Student: The target is an LTXXQ motif family protein from Noviherbaspirillum humi: MHPVFRALHVSDMQREQIQNIGRNQAARLNDLYRTLASAKTALAALTRNGQFHDTQAKPHTDRLGAAMAEIALVRARSESEVIALLTPQQRQRLDQLRRQGTLDPATSIE

The starting nanobody, numbered sequentially: DVQLQASGGGSVQAGGSLRLSCVASQNILLFFSMGWYRQVPGSQRERVALINDFTTAYAGSVEGRFTISRDNAKNSIYLQMNNLKPEDSAVYYCRAYFLLYYWGQGTQVTVSS

Predicted structure:
């Protein structure tokens, strides 16, 4: 059992549900990463050739921005779904651990 | 259980290269961010490199020499370390974030003159 889930005393059912949330998001995130990488590559190609025009770049910046926004949404939704599976006591414990740092405390860095 | 296993450390001459690997037991897409840290005895762990959904970041002391990468299919991140210097000698740790931070066990890197 992962240390944070042991510290929160998550049940076997909660653990399976969290794994399901992770699996459900994985295919979507992989698609978004491919879009993100493709858009970045296309923009780099326009810059490298010295033929940068906003009209040619716009489709790529549009899909780059849309992919970034969707990644953020998927992440926020998944985290919220995991937290919703926790009991009030588990949420309180999570808040305590966050104020005290990680389960394996180390110097915070940027 | 989520477990981060770091490997690829060893001894190398100054100017040499090493590649560290960190394998997660679960899909690494669950983690919002991952990174590499290092520690010498008597000092705090310092961030070497970070990778998240959008960007990578590096400590100034390793910029241009180290490269972090992620391979989602292998549930792994890597640290390619080039032009190694004696001051890069340390225990290197993999770290991940989801709800809280998770640390892997360290791998020793020793760079001799």
């Amino acid at each position: 059992m992962h240390p944070v889930f042991r510290a929160l005393h998550v049940s076997d059912m909660q653990r399976e549900q969290i794994q399901n949330i992770g699996r459900n998001q994985a295919a979507r995130l992989n698609d978004l990463y491919r879009t993100l990488a493709s858009a970045k590559t296309a923009l780099a190609a326009l810059t490298r050739n010295g033929q940068f025009h906003d009209t040619q770049a716009k489709p790529h910046t549009d899909r780059l921005g849309a992919a970034m926004a969707e990644i953020a949404l998927v992440r926020a939704r998944s985290e919220s779904e995991v937290i919703a599976l926790l009991t009030p006591q588990q949420r309180q414990r999570l808040d305590q651990l966050r104020r005290q740092g990680t389960l394996d405390p180390a110097t915070s860095i940027e | 259980d989520v477990q981060l296993q770091a490997s690829g450390g060893g001894s190398v001459q100054a100017g040499g290269s090493l590649r560290l690997s960190c394998v997660a037991s679960q899909n690494i897409l669950l983690f919002f961010s991952m990174g590499w840290y290092r520690q010498v005895p008597g000092s705090q762990r310092e961030r070497v490199a970070l990778i998240n959904d959008f960007t990578t970041a590096y400590a100034g002391s390793v910029e241009g020499r180290f490269t972090i990468s992620r391979d989602n299919a292998k549930n792994s991140i890597y640290l390619q370390m080039n032009n190694l210097k004696p001051e890069d000698s340390a225990v290197y740790y993999c770290r991940a974030y989801f709800l809280l931070y998770y640390w892997g066990q360290g791998t020793q890197v020793t760079v001799s003159s």

Tutor: Every structure and binding effect here is a computational prediction, not a measurement.

Student: The binder's F54, in CDR2, touches target M68 and I71, and its backbone hydrogen-bonds to K40. What's F54->I likely to do to binding?

Tutor: Likely diminish it. The binder shifts, and I54 finds no lasting contact. The smaller side chain probably cannot cover that hydrophobic patch.

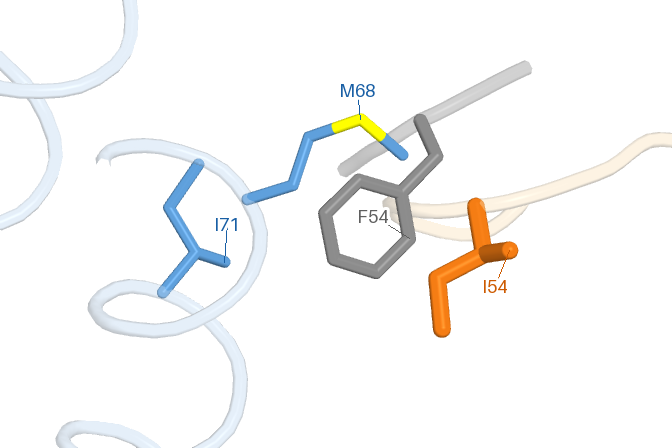
F54->I near target M68 and I71, with the old side chain gray, the new orange and target residues blue. Each close-up shows one of several predicted models, with close polar atoms joined by dashes; a bond that most other predictions lack is treated as absent in the text.

Student: Binder L30, in CDR1, grazes target G22, Q25 and R75. With L30->I alone, would binding remain the same?

Tutor: Yes, about the same is predicted. In a shifted pose, I30 meets target H2 and its backbone bonds to R75, while binder D1 loses H2, perhaps an even trade.

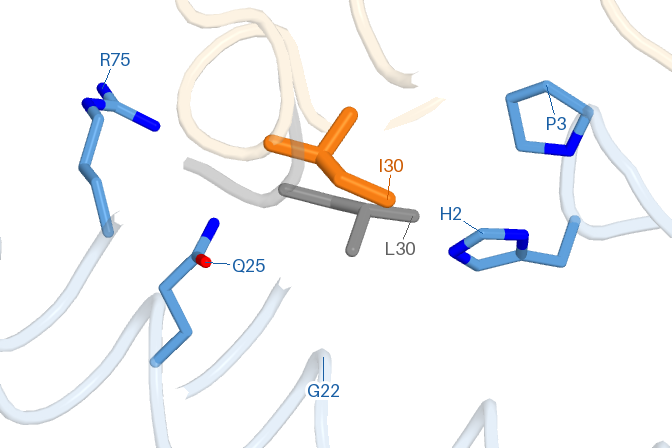
L30->I near target H2, G22, Q25 and R75.

Student: In what direction, if any, would L30->Y move binding?

Tutor: It is predicted to stay roughly put, so we keep leucine. Y30 rests on target G22, with a backbone bond to Q25. The binder repositions, apparently accommodating the ring.

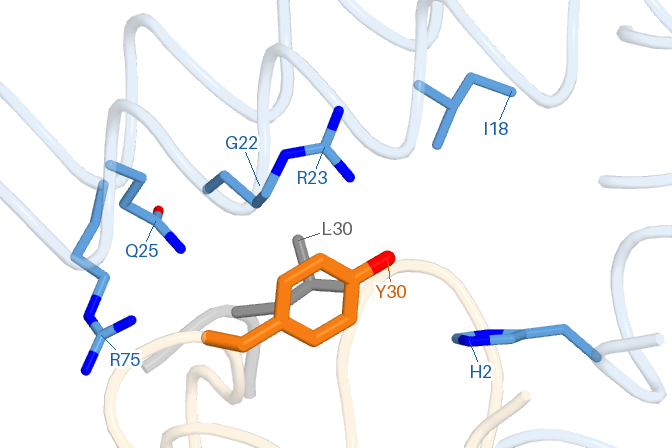
L30->Y near target G22 and Q25.

Student: Binder F98, in CDR3, lies against target V82. What should F98->Y do?

Tutor: Likely enhance binding greatly, making this mutant the incumbent. Y98 only brushes target V4, I18, G22 and V82, but the pose changes and binder N27, L30 and Y37 gain contacts. The hydroxyl may favor that arrangement, though its own contacts don't explain the gain.

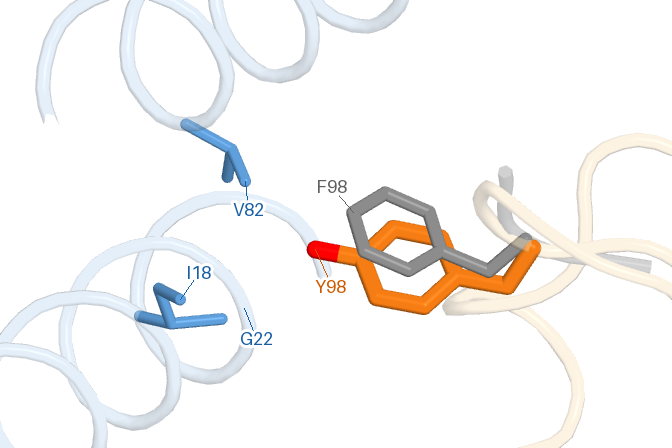
F98->Y near target I18, G22 and V82.

Student: Binder L29 touches target L29, N30 and Y33, with backbone bonds to Q25 and R75. Would binding hold steady with L29->F/Y98->F?

Tutor: No, it is predicted to fall sharply. F29 keeps target L29 and R75 but loses the others, while F98 meets H2 and V82. Undoing the tyrosine probably contributes, but either swap could be responsible.

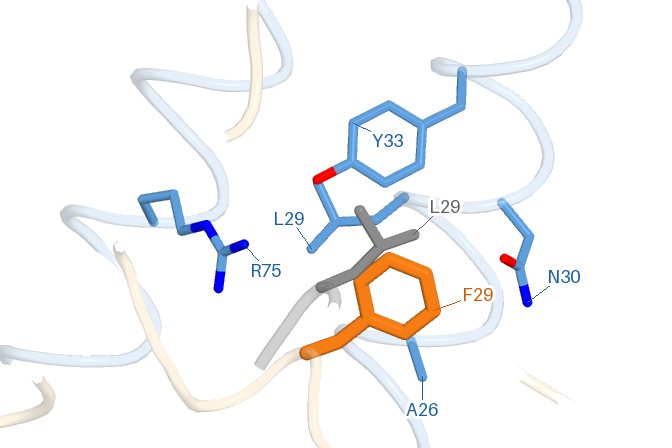
L29->F near target L29, N30, Y33 and R75.

Student: Binder Y101, in CDR3, contacts target G101 and E110. Which way would Y101->E move binding?

Tutor: Steeply downward in the prediction, with no reliable pose remaining. Glutamate gives up the ring's surface and may be repelled by E110.

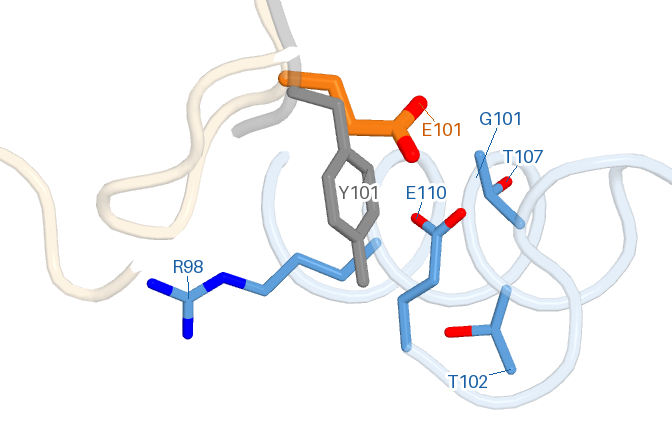
Y101->E laid onto the earlier pose, near target G101, T102 and E110.

Student: Binder S33, in CDR1, has no lasting target contact. What's S33->Y likely to do?

Tutor: Likely almost nothing, so serine stays. The tyrosine makes no stable contact either, suggesting this position lies outside the interface.

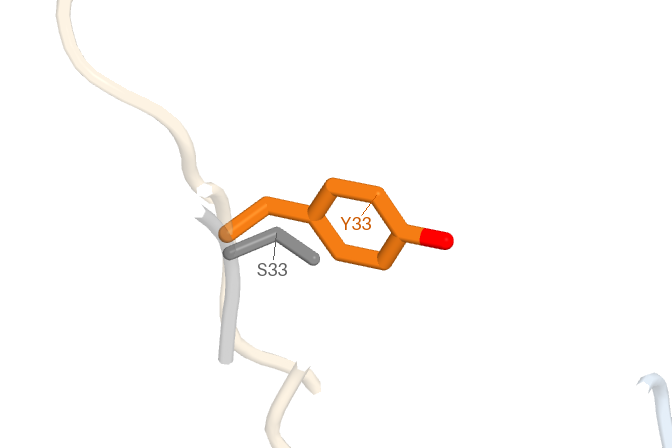
S33->Y, with no target residue close enough to draw.

Student: Binder F31, in CDR1, bonds to target R75 through its backbone, while A57, in CDR2, makes no stable contact. Would F31->Q/A57->D leave binding unchanged?

Tutor: No, predicted binding increases, and both swaps enter the incumbent. Q31 only skims R75, and D57 stays unengaged. The pose shifts, bringing binder Q3 and Q26 against target H2. That may explain the gain, but neither swap can be credited alone.

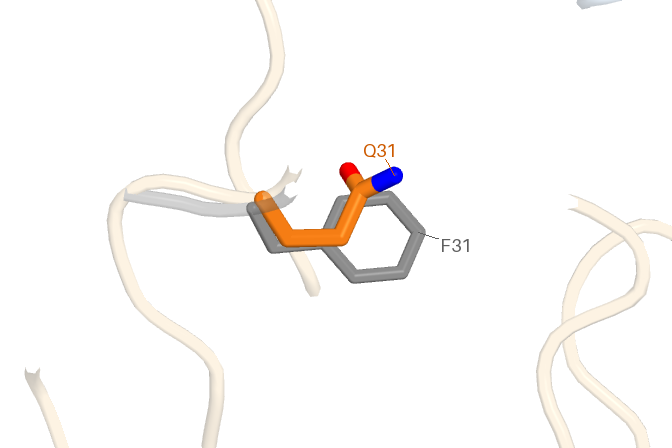
F31->Q, with no target residue close enough to draw.

Student: Binder L30 now sits against target G22, Q25 and A26. Where would L30->E take binding?

Tutor: Far downward, by the prediction. E30 loses those contacts as the binder moves. Leucine, isoleucine and tyrosine were all tolerated earlier, so this stretch of helix seems to prefer uncharged bulk.

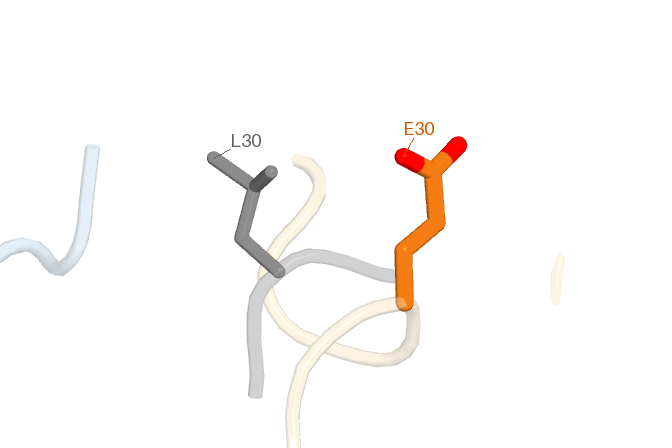
L30->E, with the old binder laid onto the new pose and no target residue close enough to draw.

Student: Binder L100, in CDR3, nestles among target V4, L94, L97 and R98. What would L100->M do?

Tutor: Likely enhance binding, and it joins the incumbent. M100 keeps V4, L94 and L97, though not R98. With no contact added, the reason is uncertain, but flexible methionine may fit this hydrophobic cluster more comfortably.

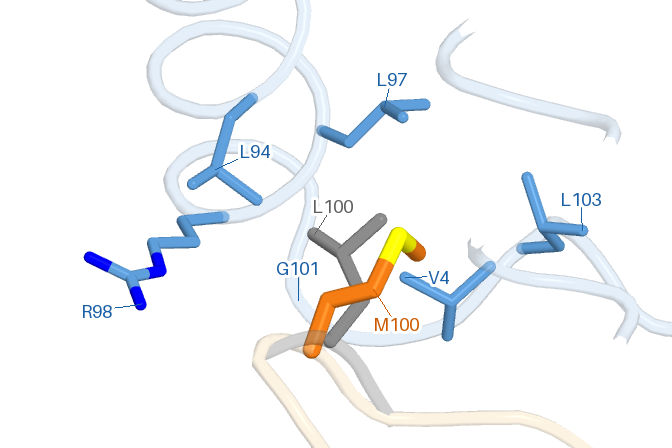
L100->M among target V4, L94, L97 and R98.

Student: Binder D53, in CDR2, forms a salt bridge with target R75, hydrogen-bonds to Y33 and touches I71. Binder L99, in CDR3, touches target V4 and V82, with a backbone bond to R98. Would binding stay the same with D53->N/L99->G?

Tutor: No, it is predicted to drop heavily, leaving no dependable pose. Asparagine removes the bridge's charge, and glycine removes a hydrophobic side chain. Either loss might suffice.

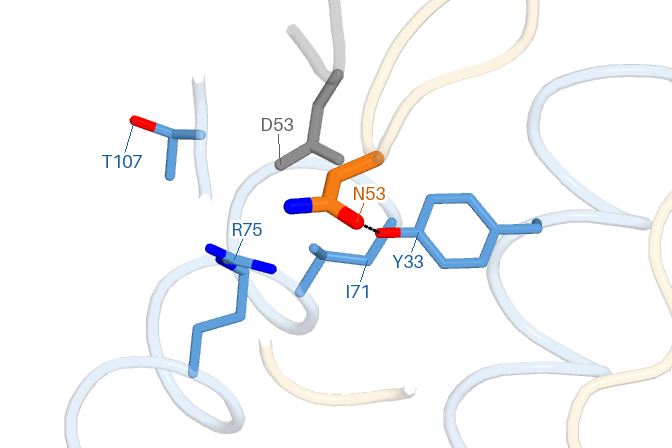
D53->N near target Y33, I71 and R75.

Student: Binder Y98 now leans on target H2 and F5. Which way would Y98->F alone move binding?

Tutor: Downward, the prediction says. F98 keeps both and adds V4 and I18, but binder Q26 loses its hydrogen bond to H2, and binder L29 loses target N30 and Y33. The hydroxyl may help seat the binder as a whole.

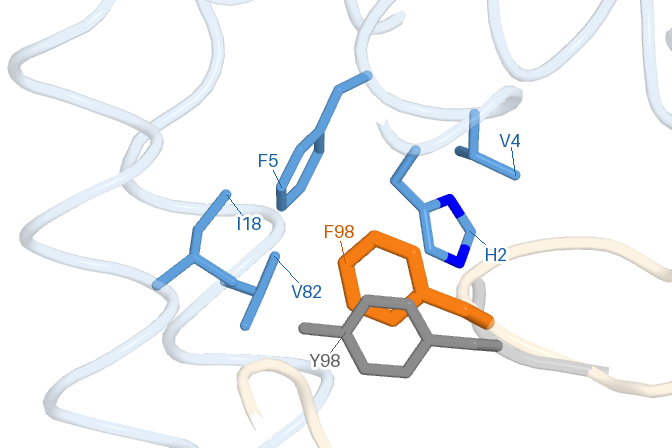
Y98->F near target H2, V4, F5 and I18.

Student: And what's Y98->W likely to do?

Tutor: Likely diminish binding. W98 also reaches target H2, V4, F5 and I18, while binder L30 loses A26. A larger ring evidently doesn't replace what tyrosine offers.

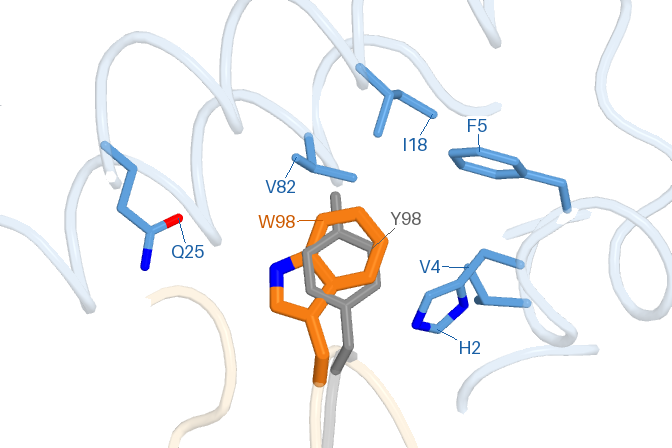
Y98->W near target H2, V4, F5 and I18.

Student: Binder Y102, in CDR3, touches target H2 and P3 and hydrogen-bonds to H2. Would Y102->R leave binding as it is?

Tutor: No, a large decrease is predicted. R102 retains only P3, and binder Q3 also loses H2. Tyrosine's flat ring and hydroxyl probably suit the histidine better than a flexible, positive side chain does.

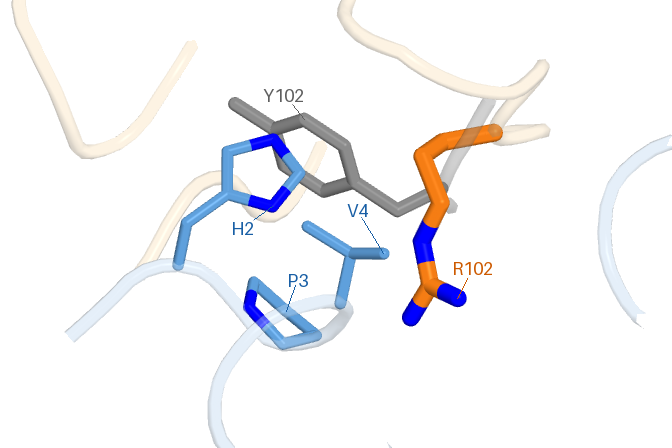
Y102->R near target H2, P3 and V4.

Student: Binder M100 contacts target V4, L94 and L97. In what direction would M100->E move binding?

Tutor: Sharply downward in the prediction, and no trustworthy pose emerges. Burying a charge among side chains that accept leucine and methionine is probably costly.

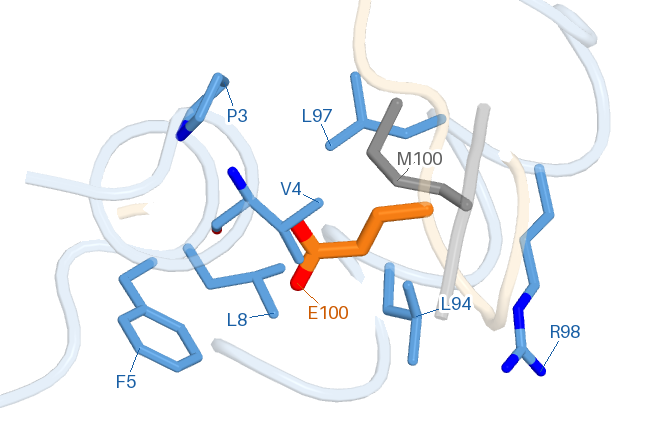
M100->E laid onto the earlier pose, near target V4, L94 and L97.

Student: Binder L29 touches target L29, N30 and Y33, with a backbone bond to R75, and binder L30 covers G22, Q25 and A26. What would L29->Y/L30->D do?

Tutor: Likely diminish binding severely. Y29 moves to G22 and A26, while D30 forms a salt bridge with R75. That bridge apparently cannot repay the lost leucine contacts, though the swaps' effects can't be separated.

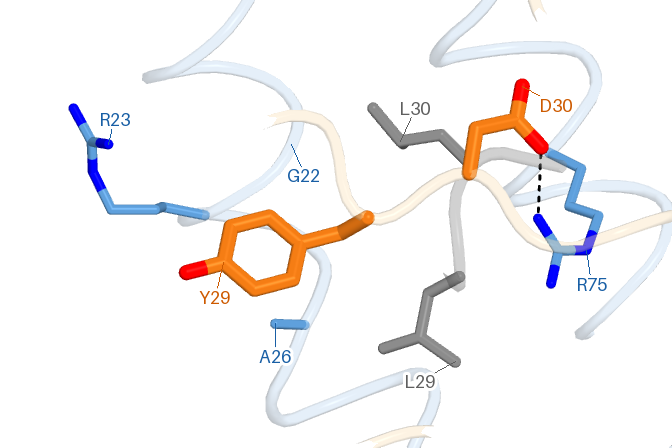
L29->Y/L30->D near target G22, A26 and R75, with the old binder laid onto the new pose.

Student: Binder Y97, in CDR3, hydrogen-bonds to target R98. With only Y97->F, would binding remain the same?

Tutor: No, it is expected to decrease greatly. F97 holds no lasting contact, and the pose shifts. Only the hydroxyl is removed, so its bond probably helps anchor the loop.

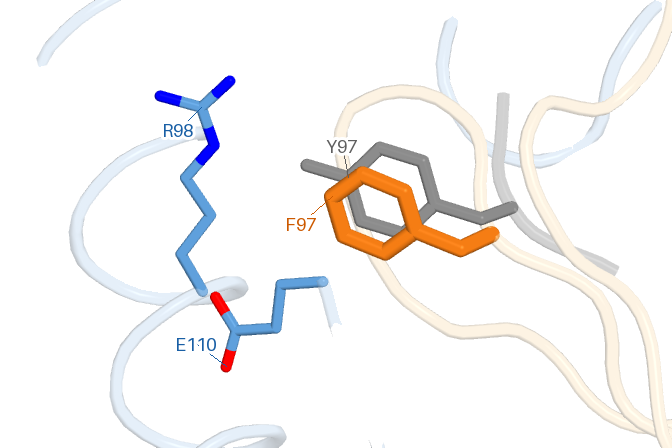
Y97->F near target R98 and E110.

Student: Binder N27, in CDR1, grazes target A26, and L30 still lies on G22, Q25 and A26. Which way would N27->W/L30->R move binding?

Tutor: Far downward, as modelled. W27 reaches target M1, H2 and P3. R30 touches target A26 and L29, with backbone bonds to Q25 and R75. But the binder shifts, and its Q3 and Q26 lose contacts with H2. The new ring may displace them, or the charge may fit poorly.

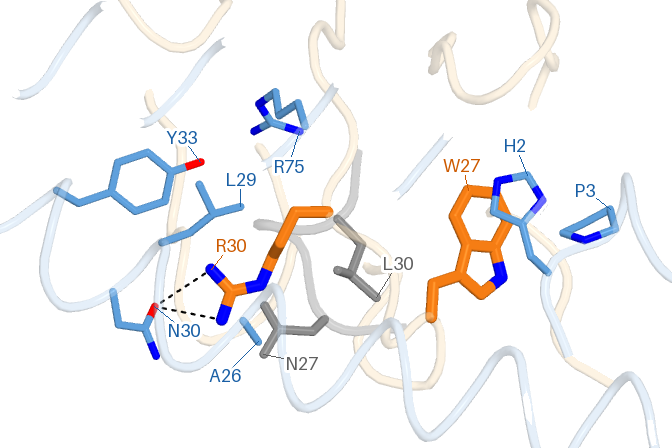
N27->W/L30->R near target H2, P3, A26, L29 and R75.

Student: What's Y98->I likely to do, given the tyrosine's contacts with target H2 and F5?

Tutor: Likely diminish binding. I98 keeps both, but binder Q3 loses H2 and P3, and Q26 loses its bond to H2. Tyrosine outperforms phenylalanine, tryptophan and isoleucine, so hydrophobic contact alone seems insufficient here.

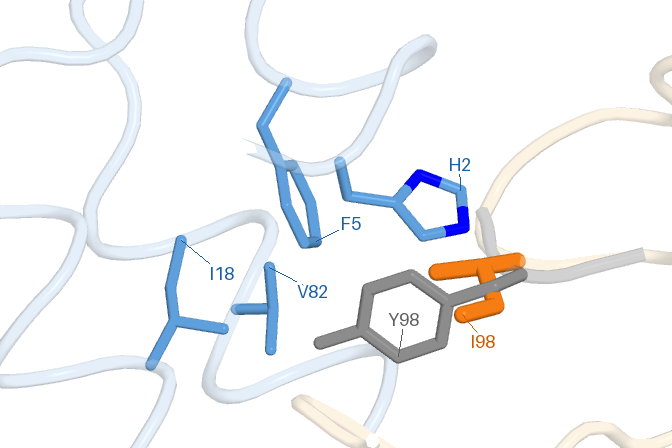
Y98->I near target H2 and F5.

Student: Which design comes out best?

Tutor: The incumbent carrying F31->Q/A57->D/F98->Y/L100->M, predicted to bind far better than the start, with a confidently modelled interface: DVQLQASGGGSVQAGGSLRLSCVASQNILLQFSMGWYRQVPGSQRERVALINDFTTDYAGSVEGRFTISRDNAKNSIYLQMNNLKPEDSAVYYCRAYYLMYYWGQGTQVTVSS

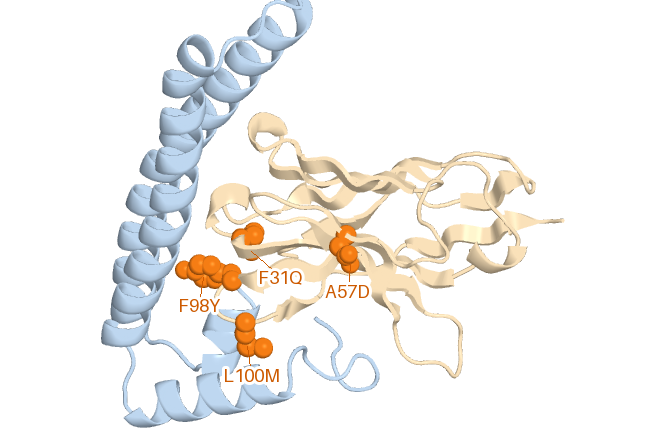
The final complex, with target pale blue, binder pale orange and side chains changed from the start as orange spheres.

Student: So what does this target want from a binder?

Tutor: The predictions favor a CDR3 that combines tyrosines with hydrophobic side chains. Binder M100 fits against target V4, L94 and L97. Binder Y97 bonds to target R98, Y98 and Y102 meet target H2, and Y101 lies on target G101 and T102. Elsewhere, they favor uncharged bulk at binder position 30 and phenylalanine at 54, against target M68 and I71. Binder L29, L99 and D53, with its bridge to target R75, also look worth keeping, though each was changed only in a pair.

They disfavor charges at binder positions 30, 100, 101 and 102, and removing the hydroxyl at 97 or 98. Extra contacts at one position are no guarantee of better predicted binding, since others are often lost elsewhere.